Student: The target is the racemase YgeA from Bacillales.

Target sequence: MKRIGIIGGLSAESTTHFYGALTKLYVEQHNDTDYPEIVLFSVRFQTFMNWSKAGEWDKFTNGLLNGLQALRASGADFAVIAANLPHVVFDEVEHESPLPLLHIADAVSASAHQRGFRRVALIGTLPTMNASFYHDRLKPFGIECMTPSVEHQMMIQEILDTELFRGIMTTEAEQKFIHIIDSMKEQGSDAVILGCTEIPMLISDTNSPLPVLDSTMLFVKKTLETALFG

Starting nanobody: EVQLVESGGGVVQPGGSLRLSCAASGFTKGLFAMYWYRQAAGIERELIASIFIPKYKKYVDSVKGRFTISRDNSENTMYLQMNSLRAEDTGLYYCATLDFLLGSFEVVWGQGTLVTVSS

Predicted starting complex, target first:
Amino acid sequence: MKRIGIIGGLSAESTTHFYGALTKLYVEQHNDTDYPEIVLFSVRFQTFMNWSKAGEWDKFTNGLLNGLQALRASGADFAVIAANLPHVVFDEVEHESPLPLLHIADAVSASAHQRGFRRVALIGTLPTMNASFYHDRLKPFGIECMTPSVEHQMMIQEILDTELFRGIMTTEAEQKFIHIIDSMKEQGSDAVILGCTEIPMLISDTNSPLPVLDSTMLFVKKTLETALFG
Amino acid sequence: EVQLVESGGGVVQPGGSLRLSCAASGFTKGLFAMYWYRQAAGIERELIASIFIPKYKKYVDSVKGRFTISRDNSENTMYLQMNSLRAEDTGLYYCATLDFLLGSFEVVWGQGTLVTVSS
């Protein structure tokens, strides 16, 4: 059983959710509470978000590497970054990482392939939607990755910044997300990746016009499997 | 305040090439994401290419393999290299970026540069 290292803090609430989902999934599968050891390094949320908005990706990368050094020093056997946005710099981080890393888009891509999806919509933060790491990891499976219009991307980011990252949930925000997903369905998408941990606060299989790929939960599953089996 | 100035438009024959430039000013840090749009007569402005960080580039299908977007962060300049130009590529080309203002992102547009592809 491997010791799990988690880079969290993007956000603190989403990290709490990741931790809870990970331990809960273990208990549900094994009927005991002897889940793997977990080391968490929680980064300074606002500092990282400011760097992403200012395009200071070198500072963002170095901040993640500093956290990974702390996780290695604490005896973690591998690490995950418990958010989509930091995967913008995954290749740079992985190149210098003191620990083996998992990629959130690999977990999502495997699920999309297994479920037979051919064209998946991606919604998340602006950095996530403007990067190609989902596209790159889906492409080997022959799966196309689609993002919303720039206007819809800005609407999503505004809701994240002013509502969801602050724990605020409104019917208006839910309806806007549903409208955006429905627009992606009309453009030919057959599933939607929830590429930000906070989006499941509003969107699930029960209200989504498209089948949902919950990136956080898929990554939790992959993280646990890696700790148990290797 | 972010300001964008396009240059490099002109008249070119089908099959020819042009390189558009977009110079950005008013940034205190590096550029976030940058976009090229085009507007043909009687048509709404359409996104044709985007660049986030140098390795993350996206293109609409009609320009893939012919157009290349790039950026030079040292000069805060974005480029669009247009090869194998076709008559249907004729239009006004705008660069755009996102400016973070008062807690939200706002789209900033350049004034546009005209590209005419005619024989």

Every structure and binding outcome here is predicted, and none is measured.

The first replacement is F105Y, numbering sequentially along each chain. In the binder's CDR3, Phe105 rests against target Leu126 and Gln157. Is predicted binding impaired by F105Y?

Tutor: Not at all; it's greatly enhanced, and this variant becomes the incumbent. Tyr105 leaves target Leu126, lies against Met154, Gln157, Glu158 and Asp161, and hydrogen-bonds to Asp161. The added hydroxyl probably suits this polar patch by giving the carboxylate a partner. Binder Phe100 also picks up target Leu126.

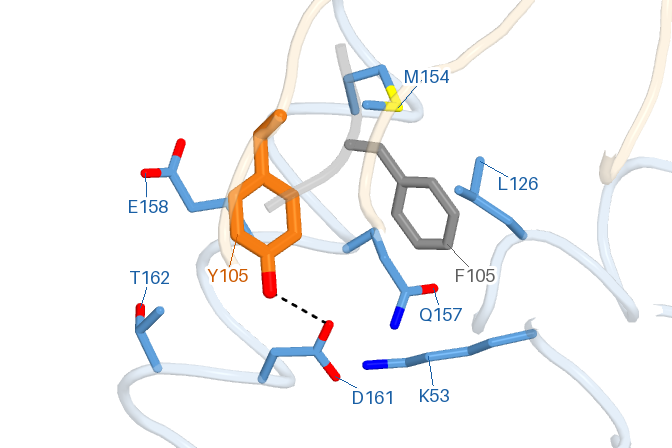
F105Y, with the old side chain gray, the new one orange, and target residues including Gln157, Glu158 and Asp161 blue. Dashes in these pictures mark polar contacts in a single prediction; the text follows the consensus of the predictions, so the two can differ.

Student: Phe100, also in CDR3, now touches target Lys53 and Leu126. Is binding to the target diminished in the F100Q variant?

Tutor: Yes, it is predicted to be sharply diminished, so Phe100 stays. Gln100 only grazes target Lys53 and lets go of Leu126, while binder Leu101 and Tyr105 lose some packing. In this design, the ring seems to cover target Leu126 and steady the surrounding loop.

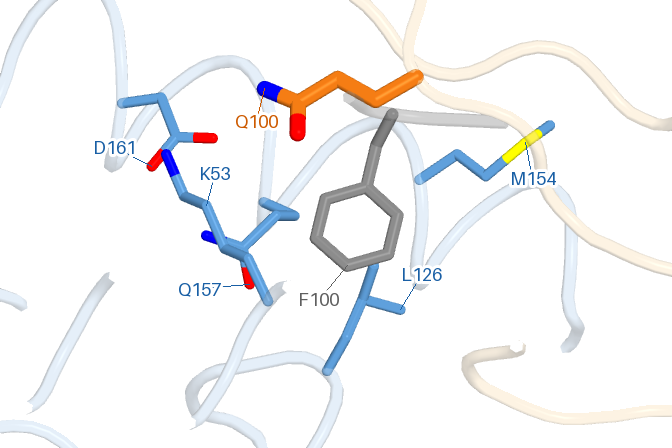
F100Q beside target Lys53, Leu126 and Gln157.

Student: The next variant combines F32Q, F100Y and V107L. In CDR1, Phe32 contacts target Leu126, Pro127 and Asn130. In CDR3, Phe100 contacts target Lys53 and Leu126, and Val107 meets target Val150. Does the combination reduce the binder's affinity?

Tutor: No, it raises the predicted affinity, and all three replacements carry forward. Gln32 turns to another patch, hydrogen-bonding to the backbone of target Ser52 and Lys53. Tyr100 adds target Gln157, and Leu107 stays on target Val150, though binder Phe52 loses target Trp57 and Val88. The new backbone bonds may help, but no replacement can be credited alone.

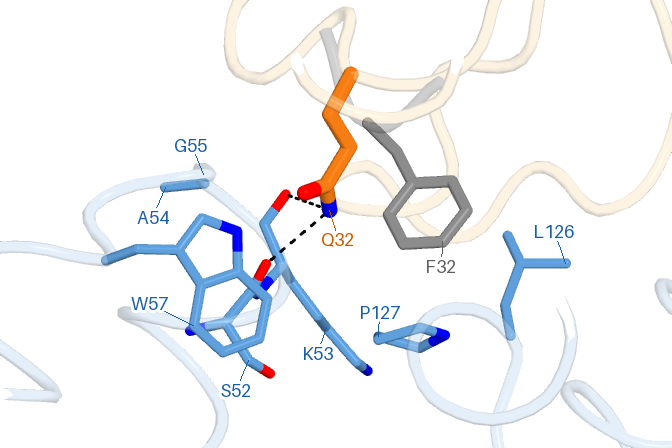
F32Q among target Ser52, Lys53, Trp57, Leu126 and Pro127.

Student: Ala33 in CDR1 makes no lasting contact with the target. Briefly: A33F and binding?

Tutor: A large predicted improvement, giving a new incumbent. Phe33 settles against target Leu126, Pro127 and Asn130, the patch that binder Phe32 once covered. Binder Gln32 gains a hydrogen bond to target Trp57, and binder Phe52 regains target Trp57 and Val88. The ring likely covers a largely nonpolar surface that alanine is too short to reach.

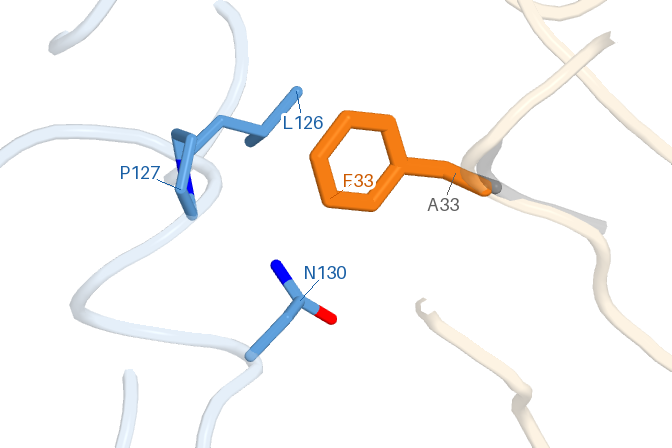
A33F with target Leu126, Pro127 and Asn130.

Student: Binder Tyr100 lies against target Lys53, Leu126, Pro127 and Gln157. Where does the Y100E variant land relative to the incumbent?

Tutor: On par in the predictions, so Tyr100 remains. Glu100 keeps only target Lys53. Losing the ring is costly in F100Q but tolerated here, perhaps because binder Phe33 now covers target Leu126, or because glutamate's charge suits the lysine. Both the background and the side chain differ, so the cause stays open.

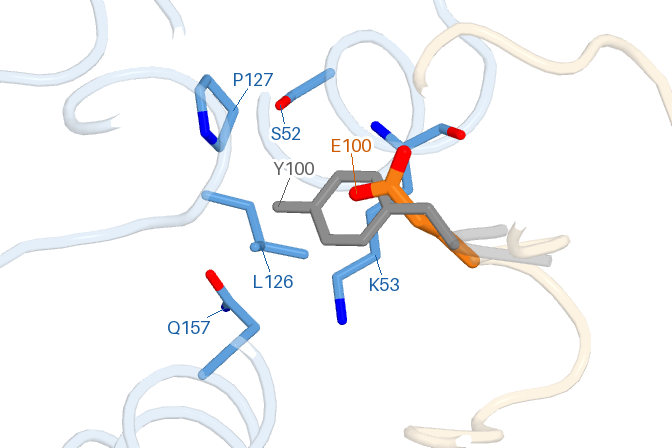
Y100E near target Lys53, Leu126, Pro127 and Gln157.

Student: Lys57 in CDR2 has no stable partner on the target. Is binding impaired by K57R?

Tutor: No, it's predicted to be preserved, and the incumbent stands. Arg57 finds no partner either, so exchanging positive side chains here probably changes little.

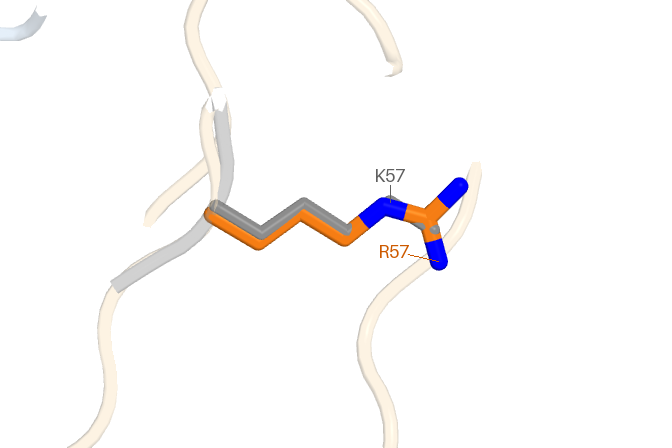
K57R, with no target residue near enough to draw.

Student: Leu98 in CDR3 touches target Leu126 and Met154. Is binding diminished in the L98I variant?

Tutor: No, modelled binding is undiminished, though without a gain Leu98 stays. Ile98 holds target Met154 but loses Leu126. A similarly sized hydrophobic side chain appears sufficient.

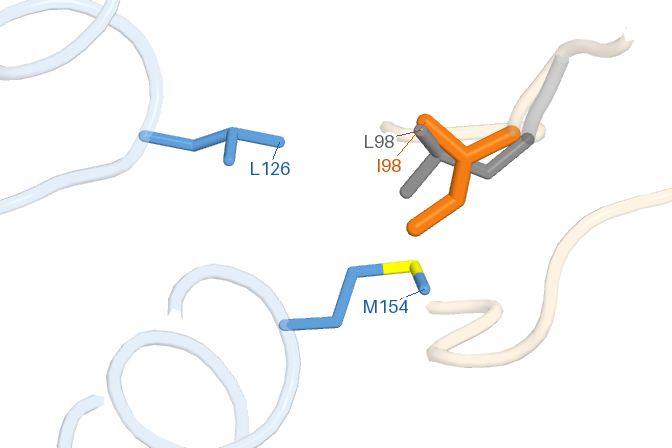
L98I beside target Leu126 and Met154.

Student: Now K55R and Y56F, both in CDR2, accompany L98I. Lys55 forms a salt bridge with target Glu92. Tyr56 touches target Val88, Ala131 and Ser132 and hydrogen-bonds to the Val88 backbone, while Leu98 meets target Leu126 and Met154. Does this set reduce affinity?

Tutor: No, it leaves computed affinity about as it is, and none is adopted. Arg55 keeps the salt bridge and bonds to the backbone of target Val88. Phe56 loses its own bond there but retains its packing, as does Ile98. One hydrogen bond might be standing in for another, though this variant cannot establish that.

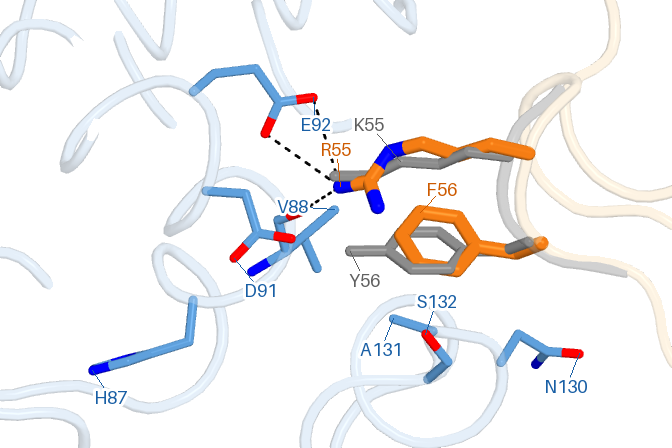
Y56F and K55R with target Val88, Glu92, Ala131 and Ser132.

Student: Take Y56F alone, removing the hydroxyl that bonds to target Val88. Briefly, its effect on binding?

Tutor: Essentially none is predicted, and Tyr56 stays. Phe56 loses target Val88 but still leans on Ala131 and Ser132. The hydrogen bond therefore looks dispensable even without arginine at binder position 55.

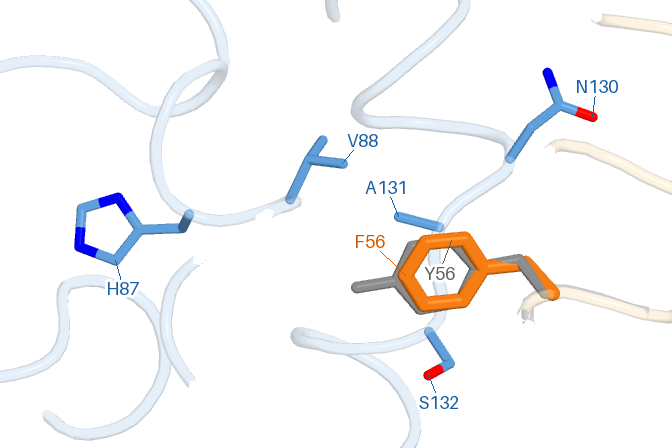
Y56F near target Val88, Ala131 and Ser132.

Student: And K55R alone, at the lysine paired with target Glu92: where does that variant land?

Tutor: Level with the incumbent in predicted binding, so Lys55 remains. Arg55 again keeps the salt bridge and reaches the backbone of target Val88. Either positive residue seems to serve, and the extra bond brings no evident benefit.

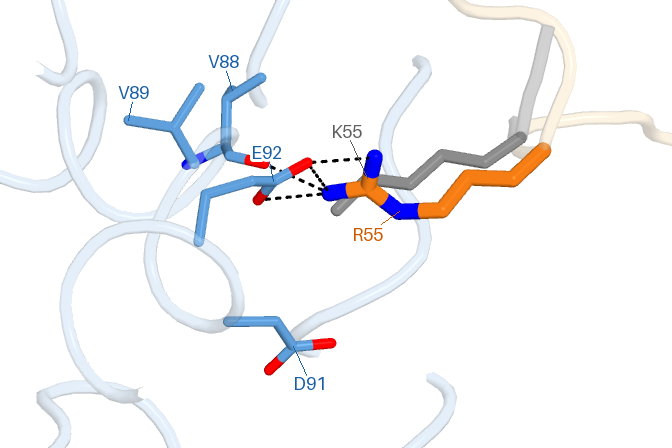
K55R beside target Val88, Asp91 and Glu92.

Student: Next come G30R, I53L and Y56F together. Gly30 in CDR1 has no persistent contact, Ile53 in CDR2 rests on target Trp57, and Tyr56 meets target Val88, Ala131 and Ser132. Is binding impaired?

Tutor: No, it's expected to be preserved, and the incumbent is unchanged. Arg30 engages nothing steadily, Leu53 keeps target Trp57, and Phe56 again gives up target Val88. The set is probably tolerated because its one drastic replacement falls outside the contact surface.

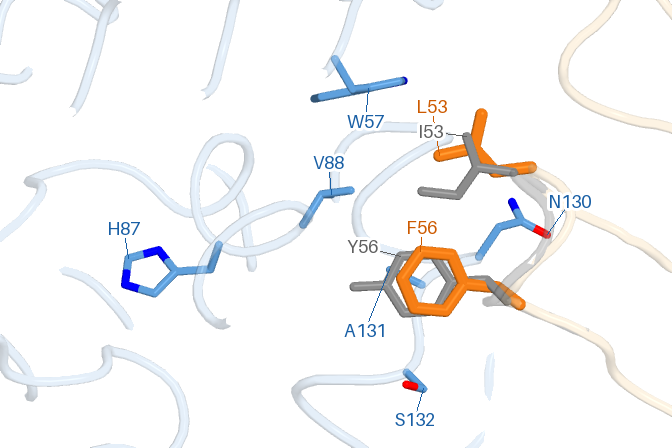
Y56F and I53L with target Trp57, Val88, Ala131 and Ser132.

Student: Consider F33N, Y56D and L98N. Binder Phe33 covers target Leu126, Pro127 and Asn130; Tyr56 meets target Val88, Ala131 and Ser132; and Leu98 touches target Leu126 and Met154. Is binding diminished in this variant?

Tutor: Yes, predicted binding is greatly diminished, and the variant is dropped. Asn33 merely brushes target Leu126 and Met154, and Asn98 keeps only Met154. Asp56 leaves target Val88, touching Asn130 and Ala131 and bonding to the Ser132 backbone. Binder Lys29 also loses its salt bridge to target Glu56. Putting small polar groups against nonpolar surface likely hurts, although the blame cannot be divided.

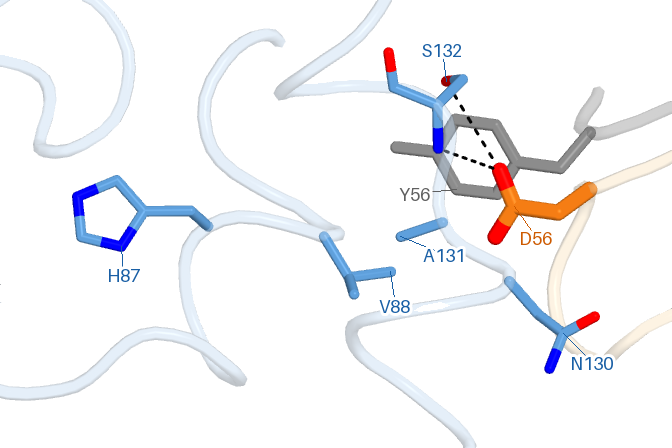
Y56D among target Val88, Asn130, Ala131 and Ser132.

Student: F33V and Y56I replace those same two rings, alongside Y105F. Binder Tyr105 lies along target Gln157, Glu158 and Asp161, bonding to the last. Does this trio reduce affinity?

Tutor: Yes, it reduces modelled affinity substantially, so the incumbent holds. Val33 has no steady contact, Ile56 keeps only target Ala131, and Phe105 loses target Asp161. Hydrophobic character alone seems insufficient without reach and the right polar group. That fits the earlier gains from A33F and F105Y, without isolating any replacement here.

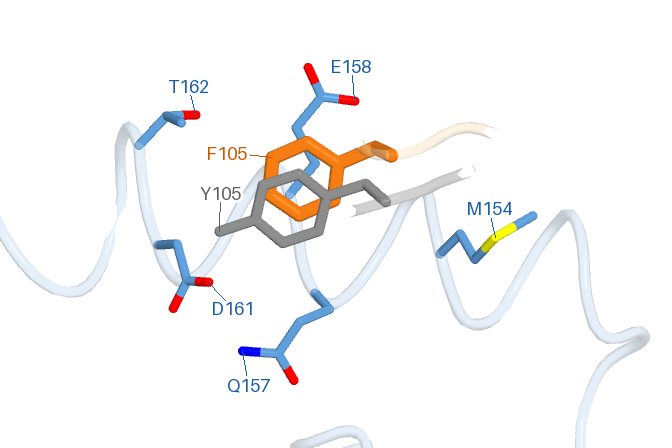
Y105F beside target Gln157, Glu158 and Asp161.

Student: Leu107 in CDR3 sits against target Val150 and Met154. Briefly: L107I and binding?

Tutor: No appreciable effect is predicted, and Leu107 stays. Ile107 keeps target Val150 and trades Met154 for Glu151. Elsewhere, binder Tyr35 and Lys58 gain hydrogen bonds while Lys29 loses its salt bridge. Either aliphatic shape appears to fit.

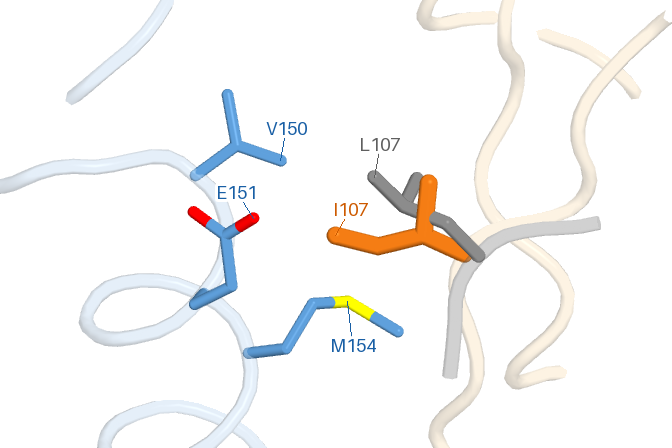
L107I with target Val150, Glu151 and Met154.

Student: Binder Ile53 leans on target Trp57. Where does the I53V variant land relative to the incumbent?

Tutor: About even, by prediction, so Ile53 is retained. The shorter valine scarcely reaches target Trp57, suggesting that this particular contact contributes little.

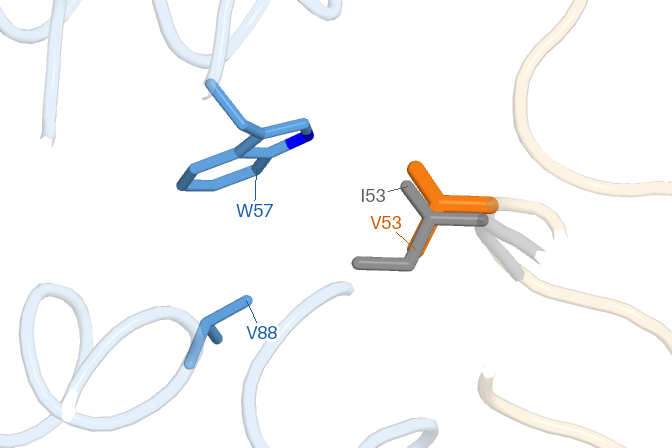
I53V near target Trp57 and Val88.

Student: Another variant carries Q32N, F33Y and E106Y. Binder Gln32 bonds to target Trp57 and the Ser52 and Lys53 backbone, and touches Gly55. Phe33 covers target Leu126, Pro127 and Asn130, while Glu106 in CDR3 skims target Met154. Is binding impaired?

Tutor: Yes, predicted binding is impaired, and none carries forward. Asn32 keeps the hydrogen bonds but loses target Gly55, Tyr33 loses target Pro127, and Tyr106 still only skims target Met154. Binder Tyr100 also slips off target Leu126 and Pro127, and binder Lys29 loses its salt bridge. Poorer coverage of the nonpolar patch is a plausible cause, but the responsible replacement is unclear.

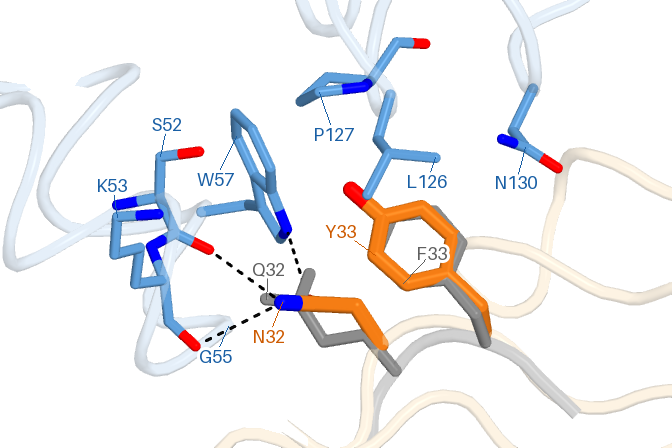
Q32N and F33Y with target Ser52, Lys53, Trp57, Leu126 and Pro127.

Student: Ser50 in CDR2 makes only glancing contact with target Asn130. Is binding diminished in the S50T variant?

Tutor: No, computed binding is undiminished, and Ser50 stays. Thr50 is just as marginal against target Asn130, so its extra methyl apparently adds nothing useful.

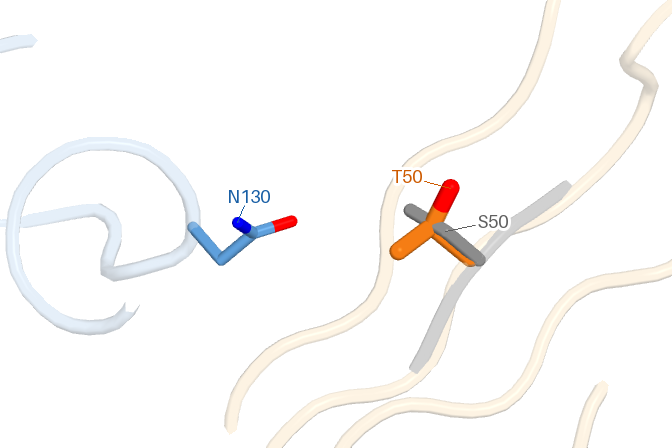
S50T beside target Asn130.

Student: Which design is best overall?

Tutor: The incumbent carrying F32Q, A33F, F100Y, F105Y and V107L. It is predicted to bind far better than the start, with a confidently modelled interface.

Final sequence: EVQLVESGGGVVQPGGSLRLSCAASGFTKGLQFMYWYRQAAGIERELIASIFIPKYKKYVDSVKGRFTISRDNSENTMYLQMNSLRAEDTGLYYCATLDYLLGSYELVWGQGTLVTVSS

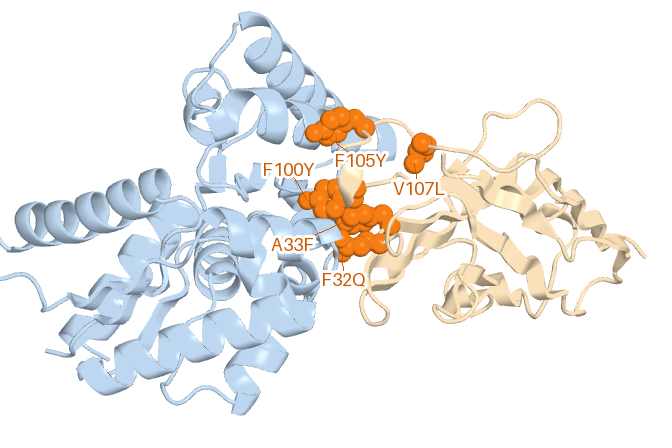
The whole final complex, with the target pale blue, the binder pale orange, and side chains that differ from the start as orange spheres.

Student: What does this target want from a binder?

Tutor: The predictions most clearly favor phenylalanine at binder position 33, covering target Leu126, Pro127 and Asn130, and tyrosine at 105, hydrogen-bonding to target Asp161. Binder Gln32, against the target backbone at Ser52 and Lys53, is favored as part of a set with Tyr100 and Leu107. A ring is the safer choice at 100, although glutamate is tolerated in the final background.

Around these, the models accept leucine or isoleucine at binder positions 98 and 107, lysine or arginine at 55 facing target Glu92, and tyrosine or phenylalanine at 56. Binder Phe52 spans target Trp57, Val88, Pro127 and Asn130, but no variant tests it.

The predictions disfavor combinations that shrink the rings at 33 and 56, and changes that leave target Leu126 and Pro127 poorly covered. Conservative replacements at the supporting positions are expected to bring little gain.